# Reading an antibody interface on a nuclear transport factor 2 family protein

The target is a nuclear transport factor 2 family protein from Methanocorpusculaceae, possibly a single domain of it. The binder is an antibody Fv with a heavy chain (HC) and a light chain (LC).

Target sequence: MMKPPVQSEEEISKTLLSLLDAYETADIVGIQRYMSRDVDIHVHELNLRGCAAFFKIYHPEKITLSDFSVKTLGDVGWGYGTITRKNSVMHFSTVFKKKRNHEWKMVHLHLSDACL

Starting design: VH: EVQLVESGGGLVQPGGSLRLSCAASEITFNDGYMRWVRQAPGKGLEWVSDIYGKDSTSYADSVKGRFSISRDNSKNTMYLQMSDLRAEDTAVYYCARDRGLANGLLAVWGQGTTVTVSS VL: DIQMTQSPASLSASVGDRVTISCQASQDIDYDLNWYQHKPGRAPKLLIFDADYLLTGVPSRFSGSGSGTHFTLTISSLQPEDIATYYCLQTEDEPFTFGGGTKVEIK

Co-folded model of the target and the binder:
Amino acid sequence: MMKPPVQSEEEISKTLLSLLDAYETADIVGIQRYMSRDVDIHVHELNLRGCAAFFKIYHPEKITLSDFSVKTLGDVGWGYGTITRKNSVMHFSTVFKKKRNHEWKMVHLHLSDACL
Amino acid sequence: EVQLVESGGGLVQPGGSLRLSCAASEITFNDGYMRWVRQAPGKGLEWVSDIYGKDSTSYADSVKGRFSISRDNSKNTMYLQMSDLRAEDTAVYYCARDRGLANGLLAVWGQGTTVTVSS
Amino acid sequence: DIQMTQSPASLSASVGDRVTISCQASQDIDYDLNWYQHKPGRAPKLLIFDADYLLTGVPSRFSGSGSGTHFTLTISSLQPEDIATYYCLQTEDEPFTFGGGTKVEIK
């Protein structure tokens, strides 16, 4: 008996939560496993191409996930949600890709300020 | 830090059975992969079996149908039930686990337990 | 199955020497290769994952490089405690497979 149709969405959500926890706790190994080497990250005016560029500005910080909605098609998942960091509430959109070994990795993240 | 300790190895005749155990030293996280890797005398490391979550299992072709991996989260323990043992199954058996939801990281290993299959 | 060919099978070097170990994959594995150190009577130890990410706590004299089908582990200045057998592991596709190992000794 195969699993419910939302299994991939649950896997992506768990991966995102694990990435946020790794981010907060300075778990560099975790961050490196949950993000693609070639991840694209957009935050305000910053455009970070690749994990190496991300680590040049990385500083551990608590990021709280408020909501997350994700859909999947094959090996691709895409979604959006809201996070809270230090002094701001931000909206995000994200794309994950599933590897042949069945791990989900973040390949794209866009963060923008939310209106309160 | 989490430590893994294997037990249950020993001397067994061909066709016999053994059950190996891998106990975690701390309260374990139950979401990730746990694995068995073996090393025959004078040989390299060989992947044997893994389990993800409750019952997502896989096995090397050389042991498929003879070995069964399982876990008991209430005891923080993984098992390898070996049946129909053969001389080529003689090895040191290591348990290993991945960090978090990783697949193939194998960040934590036990010290190994020795299985010898001989008449 | 993806086959991993590791070379050399063994080597001897002096303390302070630069040591390079190679691993070849039978097909493209992207960056999905780990390096392990295994000392007799001890648990194997992860050094490098995903070709070149150094695990926290591993000495900086260890480095990895490569992608696709050819990978290397380098020890920039060999130390006595680096006597071990080193294994690569591909994690691109199941079943995950190890290289045959490289035994490193001090002259």
């Amino acid at each position: 008996m195969m699993k419910p149709p939302v299994q991939s969405e649950e896997e992506i959500s768990k991966t995102l939560l694990s990435l946020l926890d790794a981010y907060e706790t300075a778990d560099i190994v975790g961050i490196q496993r949950y993000m693609s080497r070639d991840v694209d990250i957009h935050v305000h005016e910053l455009n970070l191409r690749g994990c190496a560029a991300f680590f040049k500005i990385y500083h551990p910080e608590k990021i709280t996930l408020s909501d997350f909605s994700v859909k999947t098609l094959g090996d691709v998942g895409w979604g959006y949600g809201t996070i809270t960091r230090k002094n701001s509430v931000m909206h995000f959109s994200t794309v994950f890709k599933k590897k042949r070994n069945h791990e989900w990795k973040m390949v794209h993240l866009h963060l923008s300020d939310a209106c309160l | 830090e989490v430590q893994l300790v294997e037990s249950g190895g020993g001397l067994v005749q061909p066709g016999g059975s053994l059950r190996l155990s891998c106990a975690a030293s701390e309260i374990t996280f139950n979401d990730g992969y746990m694995r068995w890797v073996r090393q025959a005398p004078g040989k390299g490391l060989e992947w044997v079996s893994d389990i993800y979550g409750k019952d997502s299992t896989s096995y090397a072709d050389s042991v498929k149908g003879r070995f069964s991996i399982s876990r008991d989260n209430s005891k923080n323990t993984m098992y390898l039930q070996m049946s129909d043992l053969r001389a080529e199954d003689t090895a040191v058996y290591y348990c290993a686990r991945d960090r978090g939801l990783a697949n193939g990281l194998l960040a934590v290993w036990g010290q190994g337990t020795t299985v010898t299959v001989s008449s | 199955d993806i086959q991993m060919t590791q070379s050399p099978a063994s080597l001897s070097a002096s303390v302070g020497d630069r040591v390079t170990i190679s691993c070849q994959a039978s097909q493209d594995i992207d960056y999905d290769l780990n390096w392990y150190q295994h000392k007799p009577g001890r648990a194997p130890k992860l050094l490098i994952f995903d070709a070149d990410y150094l695990l926290t706590g591993v000495p900086s004299r260890f480095s990895g490089s490569g992608s696709g089908t050819h990978f290397t582990l380098t020890i920039s200045s060999l130390q006595p405690e680096d006597i071990a057998t080193y294994y690569c592991l591909q994690t691109e596709d199941e079943p995950f497979t190890f290289g045959g190992g490289t035994k490193v000794e001090i002259k």

Every structure and binding outcome here is computed, not measured. Numbering runs sequentially along each chain, without an antibody numbering scheme.

In the starting design, CDR-H3 lies against the target's helical residues K14, V29, R33 and Y34 and reaches its loop residues D27 and N101. The LC meets target V29, Q32, R33 and R37 through CDR-L2 and its neighbours, and target R100 and N101 through CDR-L3. Acidic LC side chains pair with several of the target's basic residues.

Each candidate is built on the best design so far and compared with it.

## Around target R33 and N101

HC N103, in CDR-H3, makes hydrogen bonds involving backbone atoms with target R33 and N101. Which direction does predicted binding move with HC N103R?

Result: Nowhere; it stays about flat, and the edit is not kept. Arginine still bonds to target R33 and the N101 backbone, and packs against target H102. Its flexible, polar side chain apparently substitutes adequately.

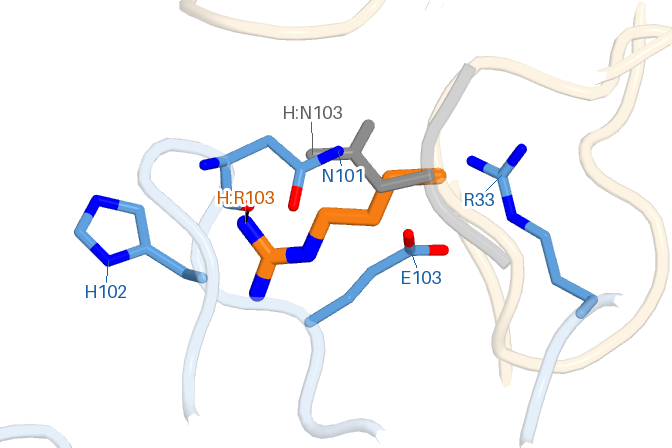
HC N103R near target R33, N101, H102 and E103, with the old side chain gray, the new one orange and target residues blue. These views use one predicted model apiece and draw its polar contacts as dashes; the description keeps to bonds found in a majority of the models.

LC T91, in CDR-L3, has a backbone hydrogen bond with target N101. Is LC T91S predicted to be beneficial, detrimental or neutral?

Result: Strongly detrimental, with no reliable bound structure. Serine keeps the hydroxyl but lacks threonine's methyl group, which may help hold the loop in shape.

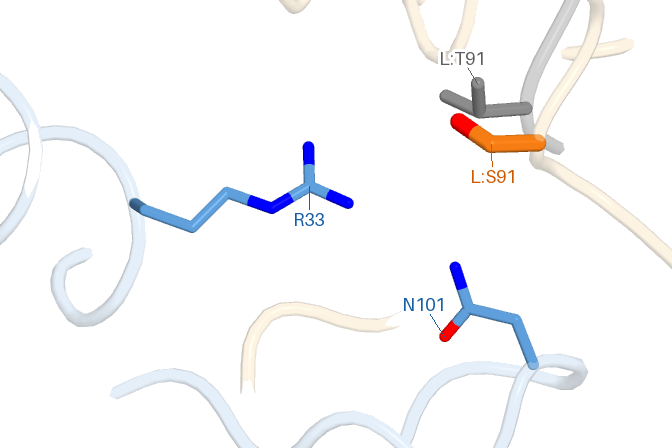
LC T91S near target R33 and N101.

HC S56, in CDR-H2, has no consistent target contact, while HC L105, in CDR-H3, rests on target R33. In which direction does HC S56A + L105R push predicted binding?

Result: Sharply downward, leaving the binder's placement uncertain. Arginine beside target R33 could be repelled, but neither edit is tested alone.

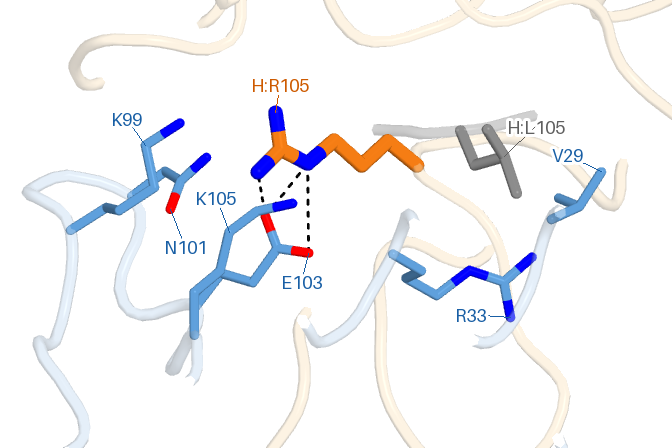
HC L105R near target V29, R33, K99 and K105.

HC G104, in CDR-H3, grazes target R33, and LC F96, in CDR-L3, packs against target N101. What does HC G104P + LC F96P do to the modelled interaction?

Result: It loosens it greatly, and no dependable complex emerges. Proline could distort either loop, and an aromatic contact is also removed, so the cause is unresolved.

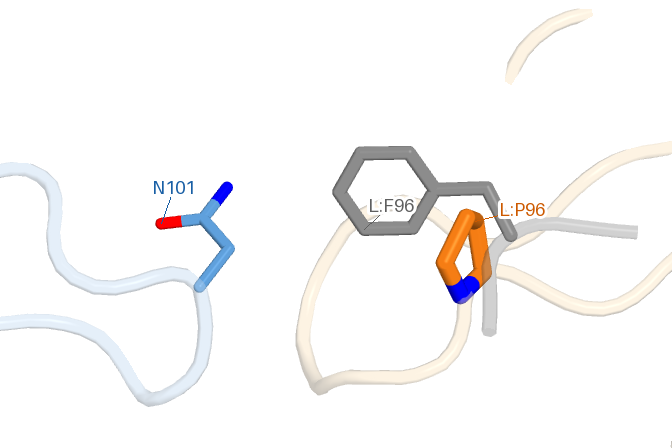
LC F96P near target N101.

## CDR-H3 against the target's helices

HC R99 forms a salt bridge with target D27 and packs against V29. HC L101 leans on target K14 and has a backbone hydrogen bond with Y34. Would HC R99Y + L101G be a stronger or weaker predicted binder?

Result: Much weaker, it seems, with no convincing binding arrangement. The pair removes both a positive charge and a hydrophobic side chain; either loss could contribute.

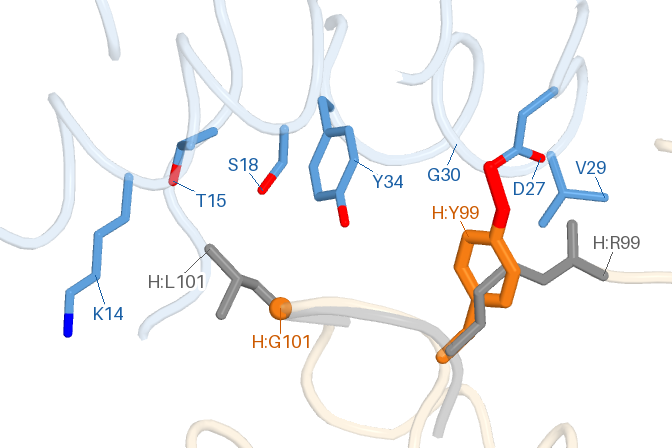
HC R99Y + L101G near target K14, D27, V29 and Y34.

HC A102 sits against target R33, which HC G104 only brushes. Does HC A102I + G104Y do anything to predicted binding?

Result: Yes, it weakens it severely, and the model cannot place the binder with confidence. Two bulky residues may overcrowd the loop, though their effects cannot be separated.

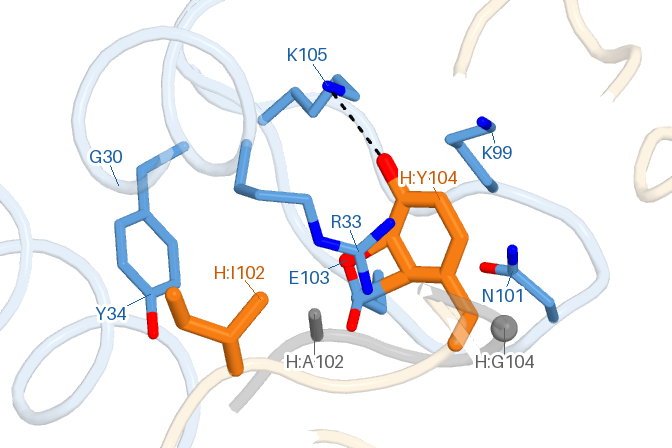
HC A102I + G104Y near target R33, Y34 and E103.

HC L101 contacts target K14 and Y34. Which way does predicted binding move with HC L101P?

Result: Upward, and this becomes the best design so far. Proline packs against target K14, T15, S18 and Y34, although HC A102 and LC F49 lose their packing on target R33. The compact ring probably suits this helical surface and steadies the loop.

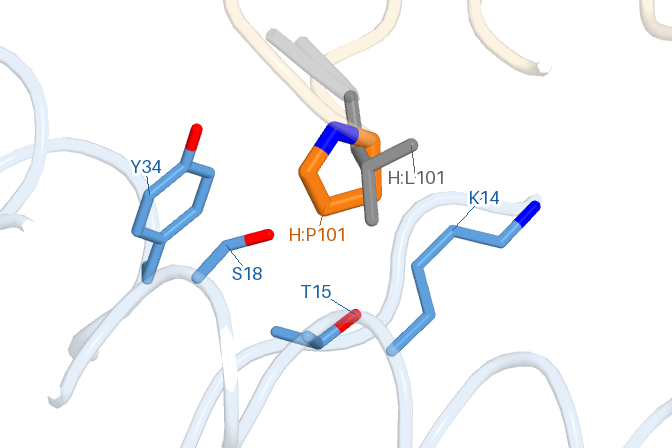
HC L101P near target K14, T15, S18 and Y34.

## The CDR3 loops and the neighbouring framework

LC F96 lies against target N101. Choose a label for the predicted effect of LC F96M: beneficial, detrimental or neutral.

Result: Highly detrimental; no trustworthy complex is found. Methionine is hydrophobic too, so the flat, rigid shape of phenylalanine may be what counts.

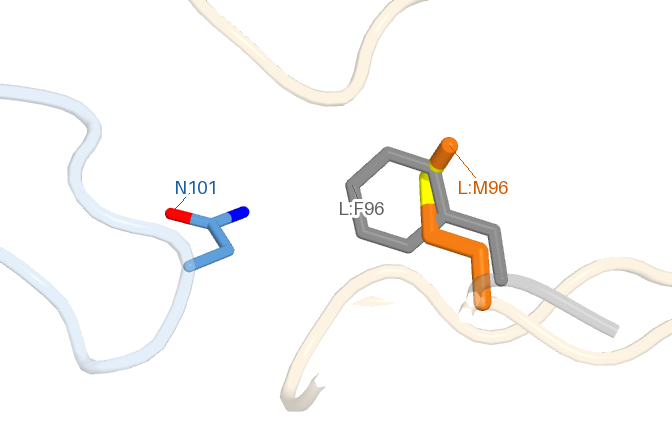
LC F96M near target N101.

HC A102 now makes only glancing contact with target R33, Y34 and E103. In which direction does HC A102H push predicted binding?

Result: Downward. Histidine packs against target R33 and Y34 and hydrogen-bonds to Y34, but HC R99 loses its packing on target D27 and V29. The added bulk seems to gain local contacts at the expense of the loop's overall fit.

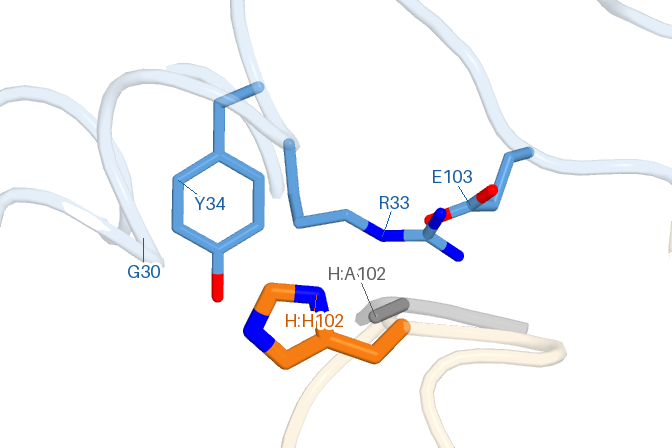
HC A102H near target R33, Y34 and E103.

HC N103 hydrogen-bonds with target R33 and N101. Say what HC N103Y does to the modelled interaction.

Result: It loosens it drastically, and the bound position becomes unclear. Since arginine was tolerated earlier, size alone is an unlikely cause; a rigid ring may be unable to bend into the space.

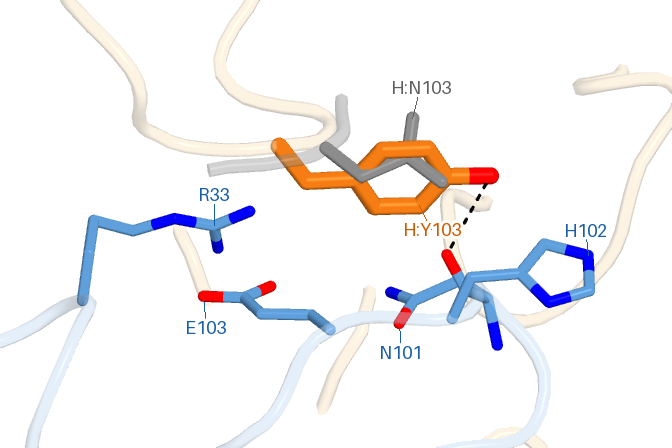
HC N103Y near target R33, N101 and H102.

LC F49, a framework residue just before CDR-L2, covers target V29 and Q32. Would LC F49T be expected to bind more strongly or more weakly?

Result: Far more weakly, with no credible docked structure. Small, polar threonine probably cannot cover this patch of helix as the aromatic ring does.

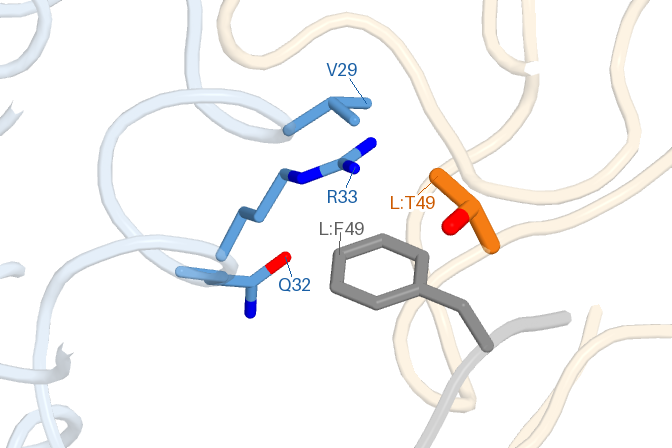
LC F49T near target V29, Q32 and R33.

HC R99 pairs with target D27, packs against D27 and V29, and has a backbone hydrogen bond with Y34. Does HC R99Y alone do anything to predicted binding?

Result: Yes, it weakens it. Tyrosine retains only the bond with target Y34. Elsewhere, HC D50 gains a salt bridge with target K3, and LC Q27 loses a hydrogen bond to target R100. Losing the charge partner for target D27, along with the packing, likely explains the decline.

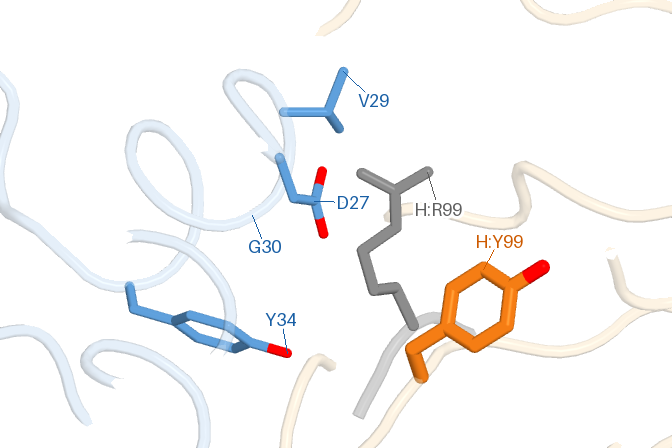
HC R99Y near target D27, V29 and Y34.

## CDR-L2 and CDR-L3

LC Y53, in CDR-L2, packs against target Q32 and R37. Which direction does predicted binding take with LC Y53F?

Result: It stays about level, so tyrosine remains. Phenylalanine keeps the same packing, suggesting that the hydroxyl is dispensable. Some contacts elsewhere drop out, including the salt bridge from LC E92 to target R100, with little net effect.

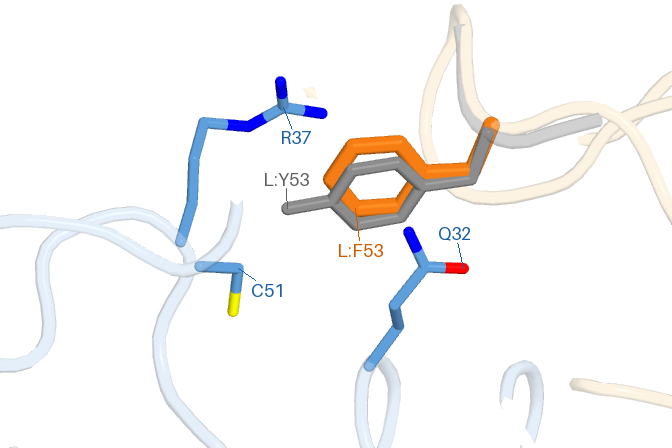
LC Y53F near target Q32, R37 and C51.

LC F96 still rests on target N101. Is the predicted effect of LC F96S beneficial, detrimental or neutral?

Result: Very detrimental, with no well-defined complex. Serine probably leaves a gap. Like the methionine result, this points to a need for the ring, which may also support the pairing of HC and LC.

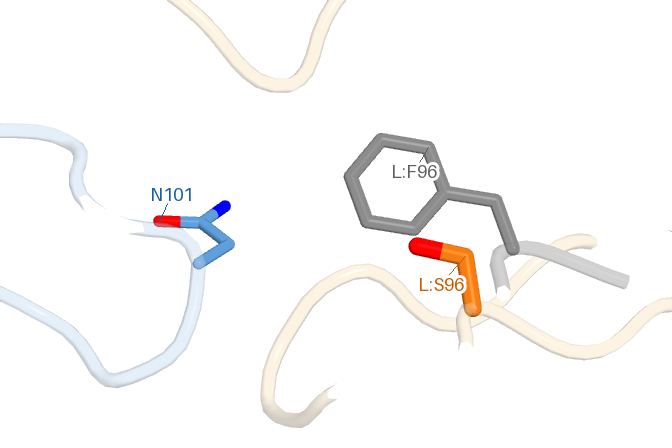
LC F96S near target N101.

LC L55, in CDR-L2, touches target V29. LC D93, in CDR-L3, packs against target R100 and forms a salt bridge with it. Which way does LC L55M + D93W push predicted binding?

Result: Upward, and both edits are carried forward. Methionine keeps the contact with target V29, while tryptophan packs against R100 without the salt bridge. A few other contacts lapse, including the backbone bond between LC E92 and target N101. Tryptophan's broad ring can pair well with arginine, but neither edit can be credited individually.

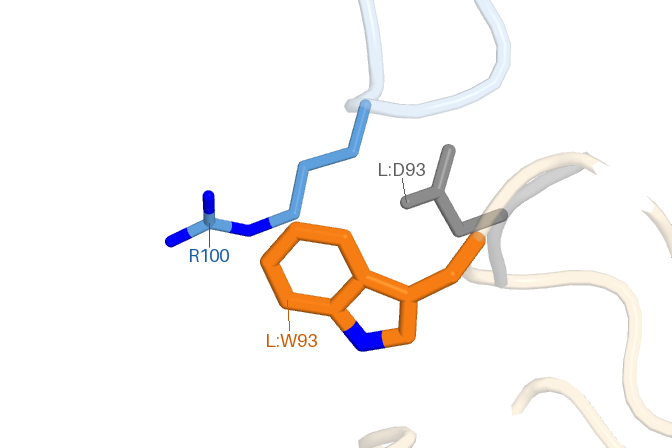
LC D93W near target R100.

## The tip of CDR-H3

HC A102 lightly touches target R33, Y34 and E103. What does HC A102G do to the modelled interaction?

Result: It tightens it, and the edit is kept. Glycine only skims target R33 and E103, but HC D98 gains a salt bridge with R33 and HC Y52 a hydrogen bond to target K3. There are costs: HC D98 nears the like-charged target E103, and some contacts with target E11, T15 and R33 disappear. Glycine probably lets the loop settle, consistent with the poorer results for larger residues here.

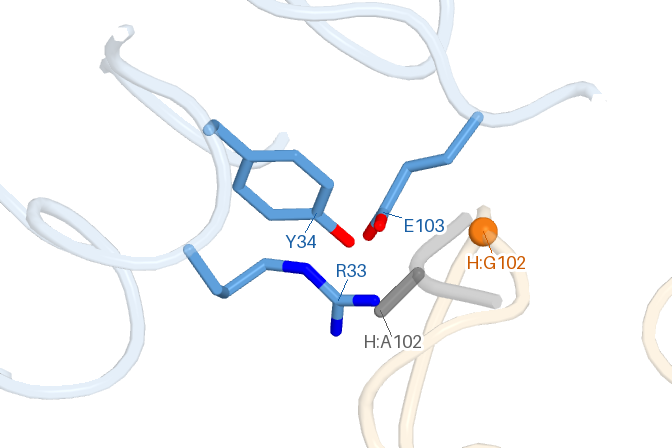
HC A102G near target R33, Y34 and E103.

HC P101 packs against target K14 and S18 and has a backbone hydrogen bond with Y34. Would HC P101L, which restores the starting residue, be a stronger or weaker predicted binder?

Result: Much weaker, it seems, so proline stays. Leucine packs only against target K14, while HC Y52 loses its hold on target K3 and HC R99 its packing on V29. Proline's rigidity may be especially useful beside the flexible HC G102.

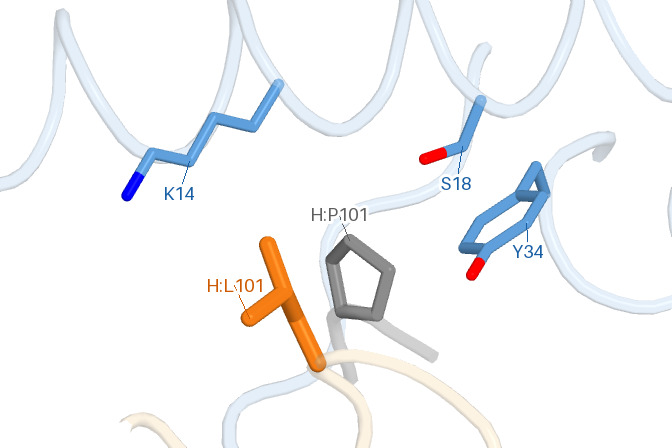
HC P101L near target K14, S18 and Y34.

## What this target wants from a binder

The best design overall carries HC L101P + A102G and LC L55M + D93W. It is predicted to bind far better than the start, with a confidently modelled interface.

Final design: VH: EVQLVESGGGLVQPGGSLRLSCAASEITFNDGYMRWVRQAPGKGLEWVSDIYGKDSTSYADSVKGRFSISRDNSKNTMYLQMSDLRAEDTAVYYCARDRGPGNGLLAVWGQGTTVTVSS VL: DIQMTQSPASLSASVGDRVTISCQASQDIDYDLNWYQHKPGRAPKLLIFDADYLMTGVPSRFSGSGSGTHFTLTISSLQPEDIATYYCLQTEWEPFTFGGGTKVEIK

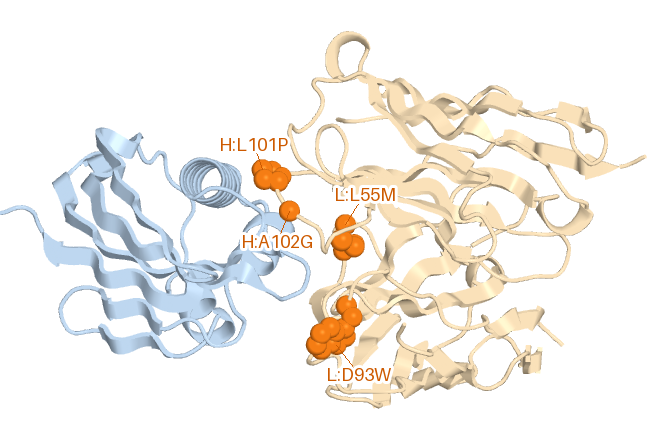
The whole final complex, with the target pale blue, the binder pale orange and side chains that differ from the start as orange spheres.

In CDR-H3, the predictions favor a positive HC R99 facing target D27, a rigid HC P101 against target K14 and S18, and a minimal HC G102. At HC 103, asparagine or arginine can bond to the target N101 backbone. HC G104 and L105 are worth preserving, although they were changed only alongside other edits.

On the LC, the predictions favor aromatic F49 over target V29 and Q32, and T91 and aromatic F96 at target N101. Either tyrosine or phenylalanine serves at LC 53. LC M55 and W93 are favored as a pair, against target V29 and R100. Acidic LC D32, D50, D52 and E92 complement target K99, K105, R37 and R100, respectively, though none was varied.

The predictions argue against bulk at HC 102, tyrosine at HC 99 or 103, trimming LC T91 to serine, and removing the rings of LC F49 or F96.